The target is a DnaB-like helicase N-terminal domain-containing protein from Rhodococcus rhodnii.

Target sequence: MTTTLGHDDVRLTDRANPDAAALLVGALIAASRESVCSVLEHVADNDVEHPGYRRLLRTIRHLTKQGRPHGTVCVADELTRTGQMTPDARRALIDATTAGAEPLALRGYAAAVVADAYRWQYELAGKSLVEAAHSWPEHELVGYLRGLGTTLVAHDRRLGALRGEKA

Starting binder, 85 residues: DYFAEIKRKLRSLAERTKNERLFAKVLQAIRAMQAIQALYELLKADEDDDDEDDEEDLEKLEKALKNFKPRFEHLIRLVEEENRQ

Co-folded model of the target and the binder:
């Protein structure tokens, strides 16, 4: 039995992160440029932990900013052209392409990715505060707490924007 | 089940291809198969209707399947030829 649950870097199921990121990327490659741009205003590259999906997200953002096509073939060609078709990116593109994403649910998928990232960042902040309590100089503690809070509030605001909540 | 089986085979093919152009073509085939599946699911849900638009859509579906199958088989041969070299 594993005890490496939510307070470690290991997740309980293999499908929690990959499914959400795969659905997001799968919807992005099928969505209009306007929808992609609108959603990606609220998704940071670092919200996606998996390096393959992160690479795909960056590539789609880049192509759409340039007004270039961002469909599956175009993403694959751009990764190849720039030498960025890593094993992780290749697998992620296959998984995203086959995930069965619905383009109309794009905001929902983005919200799921950002919500998962927010909970992970909140957990990391908690672990960091425990460590700081034990080993950091006293005069650095409050500034650190404020910095973590600012980051988490910013994350929460992006999630609210994706869900249509008042900021 | 039929589309799930083809999707599984195309996924395996994408994993095995070494040529960058073939990889992109296999991904394109997956998207084409998904579009065909979506049309099939729509027409199956409306099976009891006697709509003339449904007949045109059935012809589109039949044509798409007819074109897709040889492309799928061709991609398999190309990837297998590539992997032998």
């Amino acid at each position: 039995m594993t005890t490496t649950l939510g307070h470690d870097d290991v997740r309980l199921t293999d499908r929690a992160n990959p499914d959400a990121a795969a659905l997001l990327v799968g919807a992005l490659i099928a969505a209009s440029r306007e929808s992609v741009c609108s959603v990606l205003e609220h998704v940071a590259d670092n919200d996606v932990e998996h390096p393959g999906y992160r690479r795909l997200l960056r590539t789609i953002r880049h192509l759409t900013k340039q007004g270039r096509p961002h469909g599956t073939v175009c993403v694959a060609d751009e990764l190849t052209r720039t030498g960025q078709m890593t094993p992780d990116a290749r697998r992620a593109l296959i998984d995203a392409t086959t995930a069965g994403a619905e383009p109309l649910a794009l905001r929902g998928y983005a919200a799921a990715v950002v919500a998962d990232a927010y909970r992970w960042q909140y957990e990391l902040a908690g672990k960091s505060l425990v460590e700081a309590a034990h080993s950091w100089p006293e005069h650095e503690l409050v500034g650190y707490l404020r910095g973590l809070g600012t980051t988490l509030v910013a994350h929460d605001r992006r999630l609210g924007a994706l869900r249509g909540e008042k900021a | 089940d039929y589309f799930a089986e083809i999707k599984r085979k195309l996924r395996s093919l994408a994993e095995r291809t070494k040529n960058e152009r073939l990889f992109a073509k296999v991904l394109q085939a997956i998207r084409a198969m998904q579009a065909i599946q979506a049309l099939y699911e729509l027409l199956k849900a409306d099976e009891d209707d006697d709509d003339e638009d449904d007949e045109e859509d059935l012809e589109k579906l039949e044509k798409a399947l007819k074109n897709f199958k040889p492309r799928f088989e061709h991609l398999i041969r190309l990837v297998e030829e590539e992997n032998r070299q």

None of these binders was made or tested; their structures and binding effects are all predictions.

In the binder's first helix, Arg11 forms a salt bridge with target Asp95, hydrogen-bonds to Thr98 and lies against Ile94, near the like-charged Arg91. In its second helix, Arg31 rests on target Thr97. Can you tell whether mutating arginine 11 to isoleucine and arginine 31 to phenylalanine damages the interface? Yes, predicted binding suffers. The mutant has no reliable docked position, perhaps because isoleucine cannot replace those polar bonds.

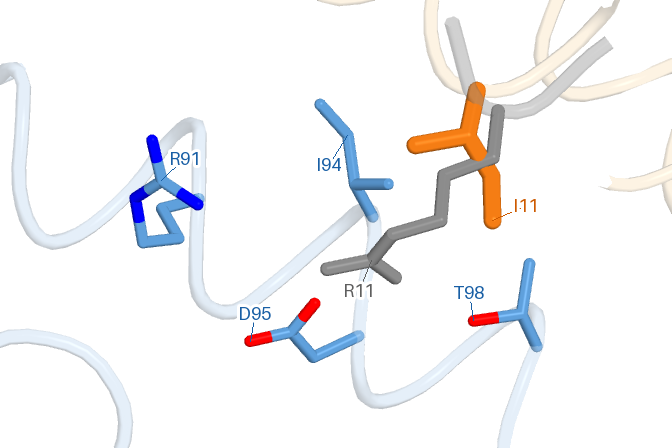
Arginine 11 to isoleucine near target Arg91, Ile94, Asp95 and Thr98, with the old side chain gray, the new one orange and target residues blue. Throughout, dashed lines are the polar contacts of just the one model drawn; some don't hold up in repeat predictions, and the text doesn't count them.

The starting design remains the current lead, the one each mutant is built on and compared with. Its second helix sets Phe23 against target Met85, Arg90 and Ile94, and hydrogen-bonds Gln34 to the target's Thr97 backbone. Does changing phenylalanine 23 to leucine and glutamine 34 to methionine hurt binding? Yes, it is predicted to. The placement becomes uncertain; either the smaller leucine or the loss of the hydrogen-bonding amide could be responsible.

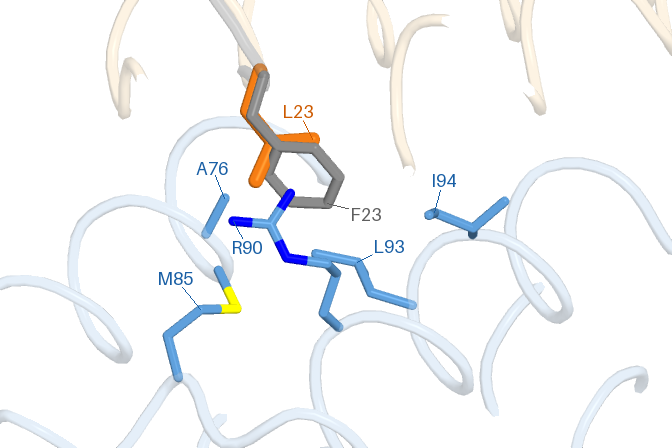
Phenylalanine 23 to leucine near target Met85, Arg90 and Ile94.

Binder Ala14 touches target Ile94 and bonds to Arg90 through its backbone, while binder Leu27 meets Thr72, Leu93 and Ile94. Do alanine 14 to valine and leucine 27 to methionine, with arginine 11 to isoleucine and arginine 31 to glycine, push affinity up or down? Neither, in the prediction. The binder docks differently, however, with all four positions out of steady contact, so this does not show that the original interface tolerates them. The mutations are dropped.

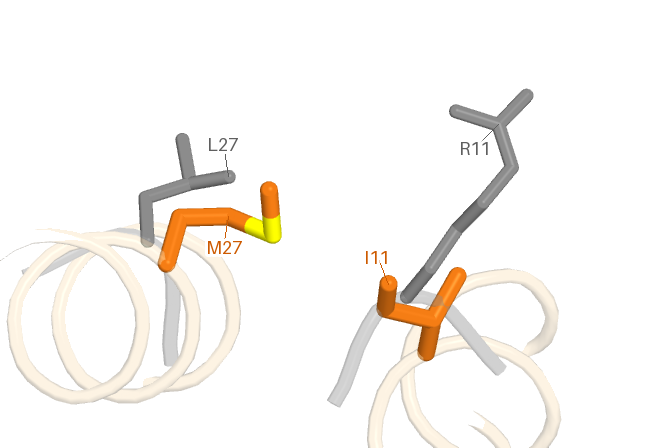
Arginine 11 to isoleucine and leucine 27 to methionine, with the old binder laid onto the new pose.

Does arginine 11 to glutamate, alone at the position that pairs with target Asp95, do anything to binding? Yes, it greatly weakens predicted binding, and no dependable pose remains. Reversing the charge probably turns attraction to Asp95 into repulsion, which nearby target Arg91 fails to offset.

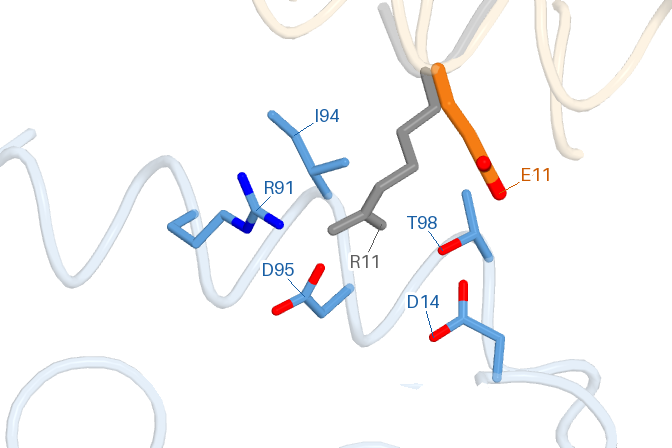
Arginine 11 to glutamate near target Arg91, Asp95 and Thr98.

Binder Lys7 bonds to the target's Thr98 backbone, binder Glu15 pairs with Arg91, and binder Glu20 touches Thr80. Would lysine 7 to methionine, arginine 11 to asparagine, glutamate 15 to glutamine and glutamate 20 to histidine damage the interface? Yes, predicted binding suffers badly. The mutant cannot be placed with confidence. Losing both salt bridges is a plausible cause, though the four effects cannot be separated.

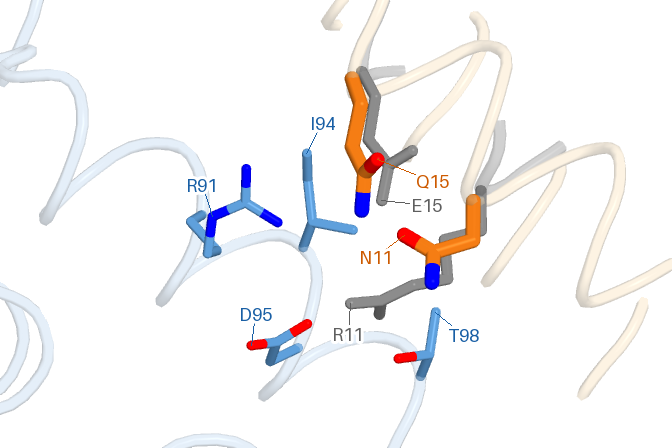
Arginine 11 to asparagine and glutamate 15 to glutamine near target Arg91 and Asp95.

Binder Ala14 sits against target Ile94, and binder Arg31 against Thr97. Does changing alanine 14 to methionine and arginine 31 to histidine hurt? Yes, the computed loss is large, and the docking is unreliable. Methionine may be too bulky where the helix runs close to the target, but the histidine could also be at fault.

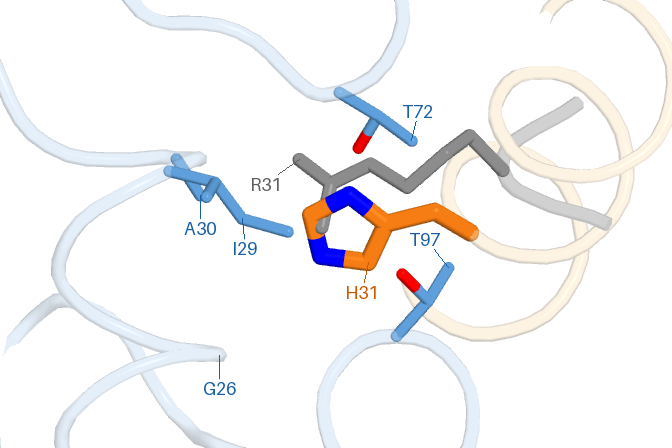
Arginine 31 to histidine near target Ile29, Thr72 and Thr97.

Consider again the binder's bonds from Arg11 to target Asp95 and Thr98, and from Gln34 to target Thr97. Which way do arginine 11 to lysine and glutamine 34 to histidine move affinity? Down, by prediction, with no settled pose. Lysine keeps the charge, so either arginine's reach and branched tip matter too, or histidine is a poor substitute for the amide.

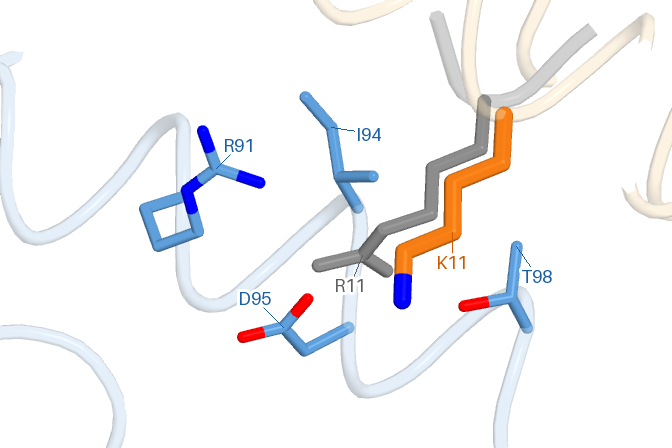
Arginine 11 to lysine near target Asp95 and Thr98.

Binder Tyr40, in the second helix, has no lasting contact with the target. Does tyrosine 40 to aspartate do anything at all? Yes, it strengthens predicted binding, and this mutant becomes the current lead. The aspartate makes no steady contact either, and the salt bridge from binder Glu15 to target Arg91 disappears, so the contacts do not explain the gain.

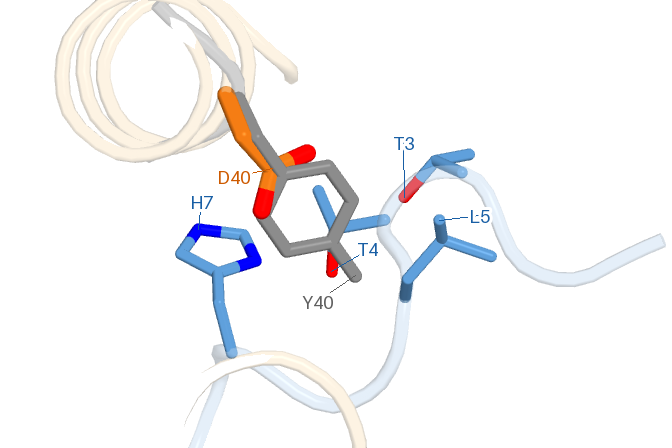
Tyrosine 40 to aspartate near target Thr3, Thr4, Leu5 and His7, with the old binder laid onto the new pose.

Neither Asp1, at the binder's tip, nor Glu41, in its second helix, holds on to the target. Can you say whether aspartate 1 to serine and glutamate 41 to tyrosine damage binding? Yes, it is expected to suffer, and both are discarded. Neither new residue engages the target, leaving the cause unclear.

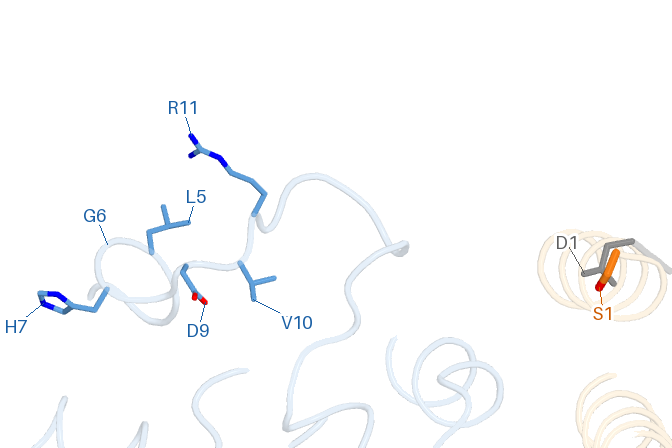
Aspartate 1 to serine near target Leu5, His7 and Asp9.

In the current lead, Glu15 only grazes target Arg90 and Ile94, Arg31 bonds to Thr72 and touches Thr97, Gln34 bonds to the Thr97 backbone, and Ala38 has no steady partner. Do glutamate 15 to tyrosine, arginine 31 to glutamate, glutamine 34 to asparagine and alanine 38 to histidine hurt binding? No, they are predicted to help greatly, and all four are carried forward.

The pose shifts. Binder Tyr15 lies on target Arg91 and Ile94 and hydrogen-bonds to Asp95. Binder Glu31 bonds to the Thr72 backbone, Asn34 keeps the bond to Thr97, and His38 brushes Pro103. The shift costs the binder's bonds from Arg11 to Thr98 and Ala14 to Arg90, and its Glu20 contact with Thr80, and brings binder Glu41 near target Glu102. Tyrosine seems suited to a patch that is both greasy and polar, but no single mutation can take the credit.

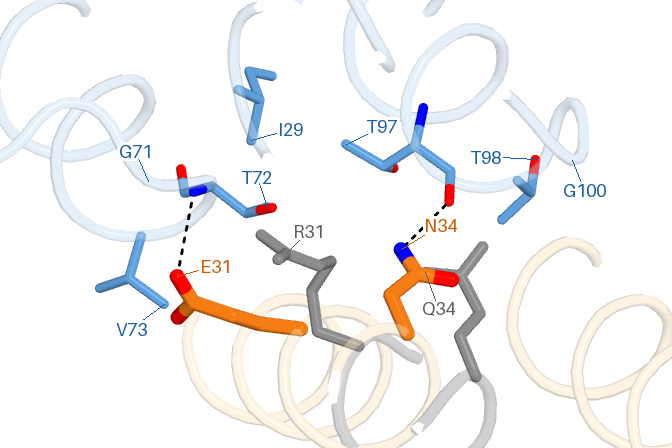
Arginine 31 to glutamate and glutamine 34 to asparagine near target Thr72 and Thr97.

Binder Lys18 lies in a loop without steady contacts, while binder Phe23 presses on target Arg90 and Ile94. Would you expect lysine 18 to glycine and phenylalanine 23 to tyrosine to raise or lower affinity? The prediction is sharply lower. The binder docks differently, with neither residue engaged. The added hydroxyl may fit poorly on this nonpolar contact, or glycine may loosen the loop.

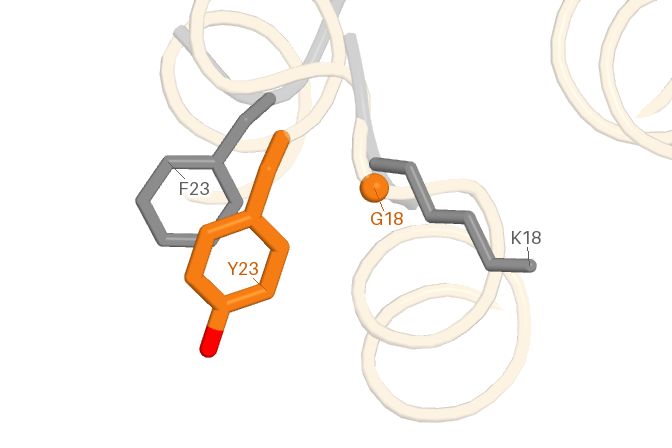
Phenylalanine 23 to tyrosine and lysine 18 to glycine, with the old binder laid onto the new pose.

Binder Tyr15 spans target Arg91, Ile94 and Asp95, and binder Leu27 now touches Thr72. Do tyrosine 15 to glutamate and leucine 27 to arginine make any difference? Yes, they severely weaken modelled binding, leaving no trustworthy pose. Earlier designs dock with Glu15, which casts suspicion on the charge at 27, though losing the ring may contribute.

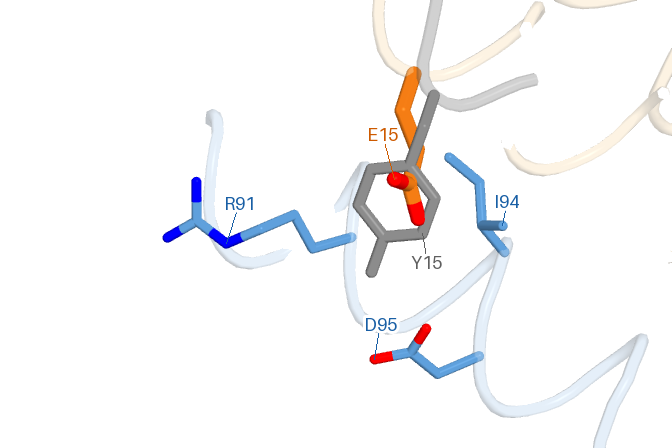
Tyrosine 15 to glutamate near target Arg91, Ile94 and Asp95, with the mutant laid onto the earlier design's pose.

Besides those Tyr15 contacts, the current lead has Glu31 bonded to the target's Thr72 backbone. Do tyrosine 15 to isoleucine and glutamate 31 to methionine damage the interface? Yes, computed binding suffers. Binder Ile15 only skims target Arg90 and Ile94, while Met31 spreads over Ile29, Ala30, Thr72 and Thr97. The extra packing apparently does not repay the loss of the ring and two hydrogen bonds.

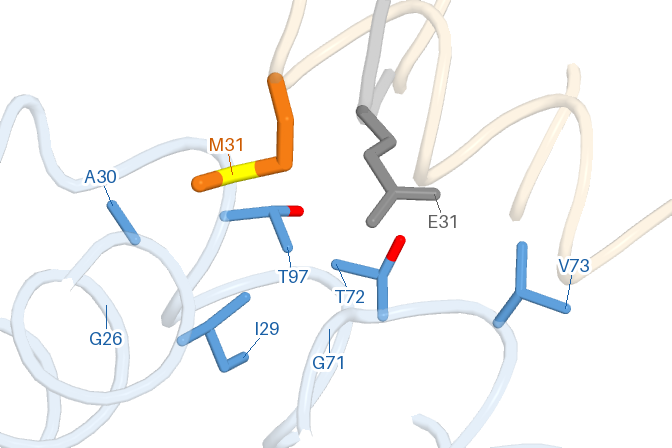
Glutamate 31 to methionine near target Ile29, Ala30, Thr72 and Thr97.

Return to binder Tyr15, bonded to target Asp95, and binder Leu27, resting on Thr72. Does changing both tyrosine 15 and leucine 27 to phenylalanine hurt? Yes, predicted binding falls steeply. Binder Phe15 keeps the packing but loses the hydrogen bond. Phe27 reaches target Thr72, Ala76, Leu93 and Ile94, yet binder Phe23 leaves Ile94 and binder Gln28 leaves Val73. The larger ring may displace its neighbors, and the missing hydroxyl may add to the cost.

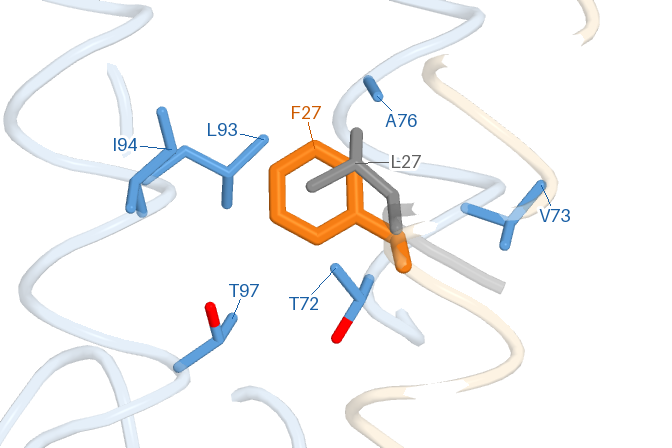
Leucine 27 to phenylalanine near target Thr72, Ala76, Leu93 and Ile94.

What about leucine 27 to alanine alone, at that contact with target Thr72: does affinity go up or down? Far down, in the prediction. Alanine scarcely reaches target Thr72 and Val73, and hydrogen bonds gained elsewhere do not compensate. Leucine probably fills space that a methyl group leaves empty.

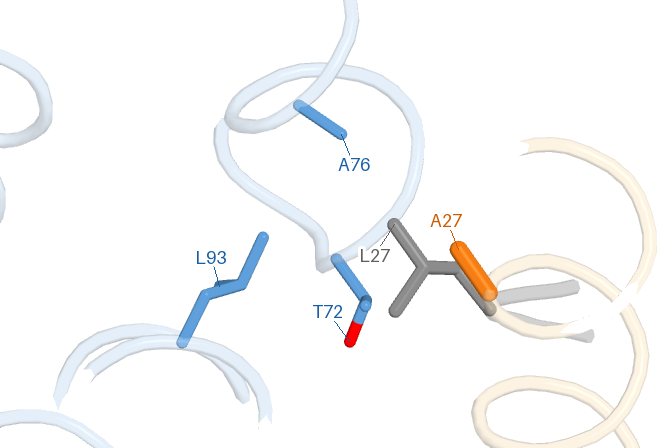
Leucine 27 to alanine near target Thr72, Ala76 and Leu93.

Binder Lys7 rests on target Thr98, and binder Glu41 sits near the like-charged Glu102. Do lysine 7 to arginine and glutamate 41 to tyrosine do anything to binding? Yes, they are predicted to strengthen it, and both join the current lead. Binder Arg7 covers target Thr98 and Gly100, Tyr41 lies on Glu102 and Leu104, and His38 now bonds to Glu102 and touches Leu104. Relief of charge repulsion may contribute, though Arg7 could too. Tyr41 found no partner in the earlier mutant, so its value may depend on the shifted pose.

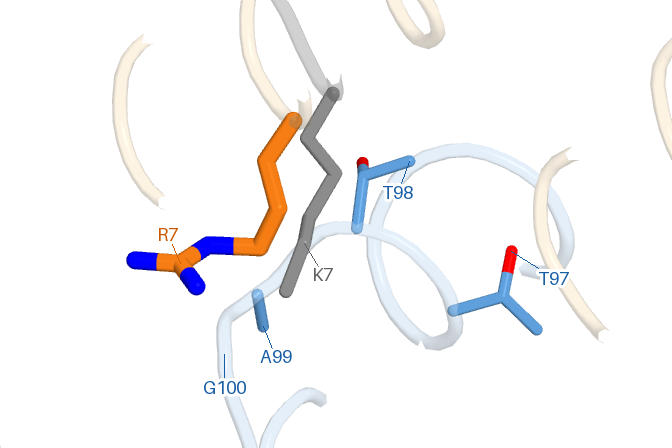
Lysine 7 to arginine near target Thr98 and Gly100.

Met33, in the binder's second helix, and Glu56, in its third, make no sustained target contact. Could methionine 33 to phenylalanine and glutamate 56 to alanine damage binding? No, they are predicted to benefit it, and both are kept. Neither new residue engages the target; an effect on the binder's own fold is possible, but the contacts give no explanation.

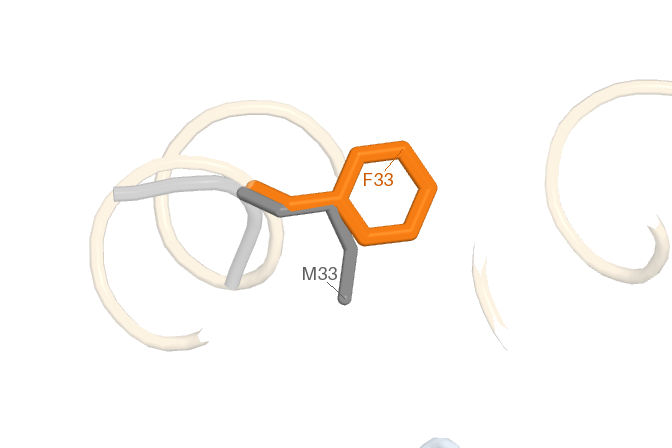
Methionine 33 to phenylalanine, with no target residue close enough to draw.

Gln37, in the binder's second helix, also lacks a steady target partner. Does glutamine 37 to alanine hurt? No, predicted binding is essentially unchanged. Alanine stays out of contact too, and the current lead keeps its glutamine.

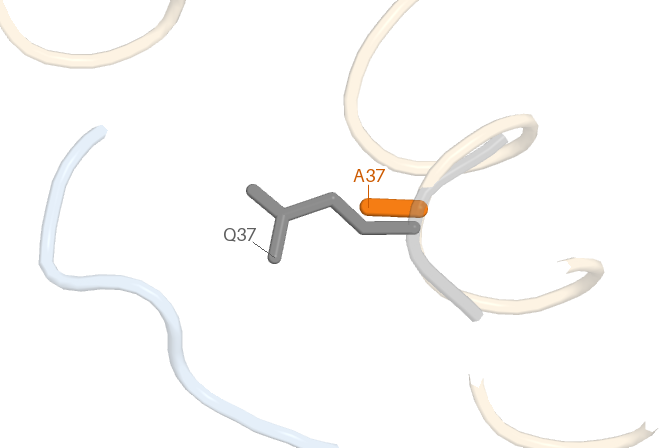
Glutamine 37 to alanine, with no target residue close enough to draw.

The best design overall therefore carries Arg7, Tyr15, Glu31, Phe33, Asn34, His38, Asp40, Tyr41 and Ala56. Its interface is modelled with confidence, and its predicted binding is far better than at the start.

Final sequence: DYFAEIRRKLRSLAYRTKNERLFAKVLQAIEAFNAIQHLDYLLKADEDDDDEDDEADLEKLEKALKNFKPRFEHLIRLVEEENRQ

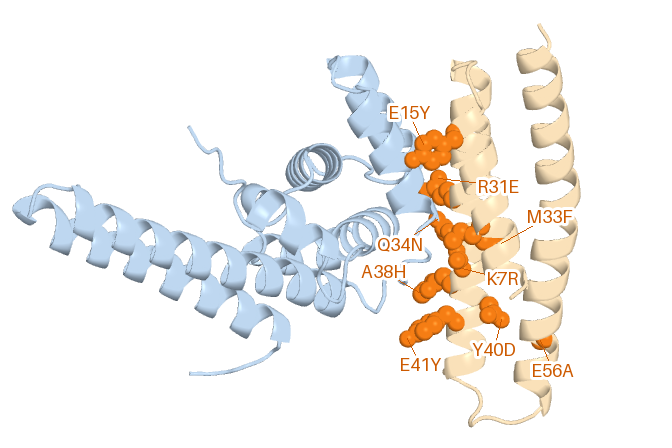
The final complex, with the target pale blue, the binder pale orange and side chains that differ from the start as orange spheres.

The predictions favor two binder helices laid over the target's helical surface around Thr72 and from Arg90 to Thr98. Single mutations give the firmest lessons: keep arginine at binder position 11 to pair with target Asp95, and leucine at 27 to fill the space by target Thr72.

Combined mutations suggest the rest. On the binder's first helix, the predictions favor arginine at 7 over target Thr98 and Gly100, a small residue at 14 against Ile94, and tyrosine at 15 to cover Arg91 and Ile94 while bonding to Asp95. On the second, they favor phenylalanine at 23 on target Arg90 and Ile94, a hydrogen-bonding residue at 31 by Thr72, an amide at 34 for the Thr97 backbone, and histidine at 38 with tyrosine at 41 on the loop from Glu102 to Leu104. Binder Asp40, and Phe33 with Ala56, improve the prediction for reasons the contacts do not reveal.

The predictions argue against an acid at binder position 11 and a tiny side chain at 27. More tentatively, they disfavor a bulky or charged residue at 27, an acid facing target Glu102, and trading the hydrogen bonds at 15, 31 and 34 for nonpolar packing alone.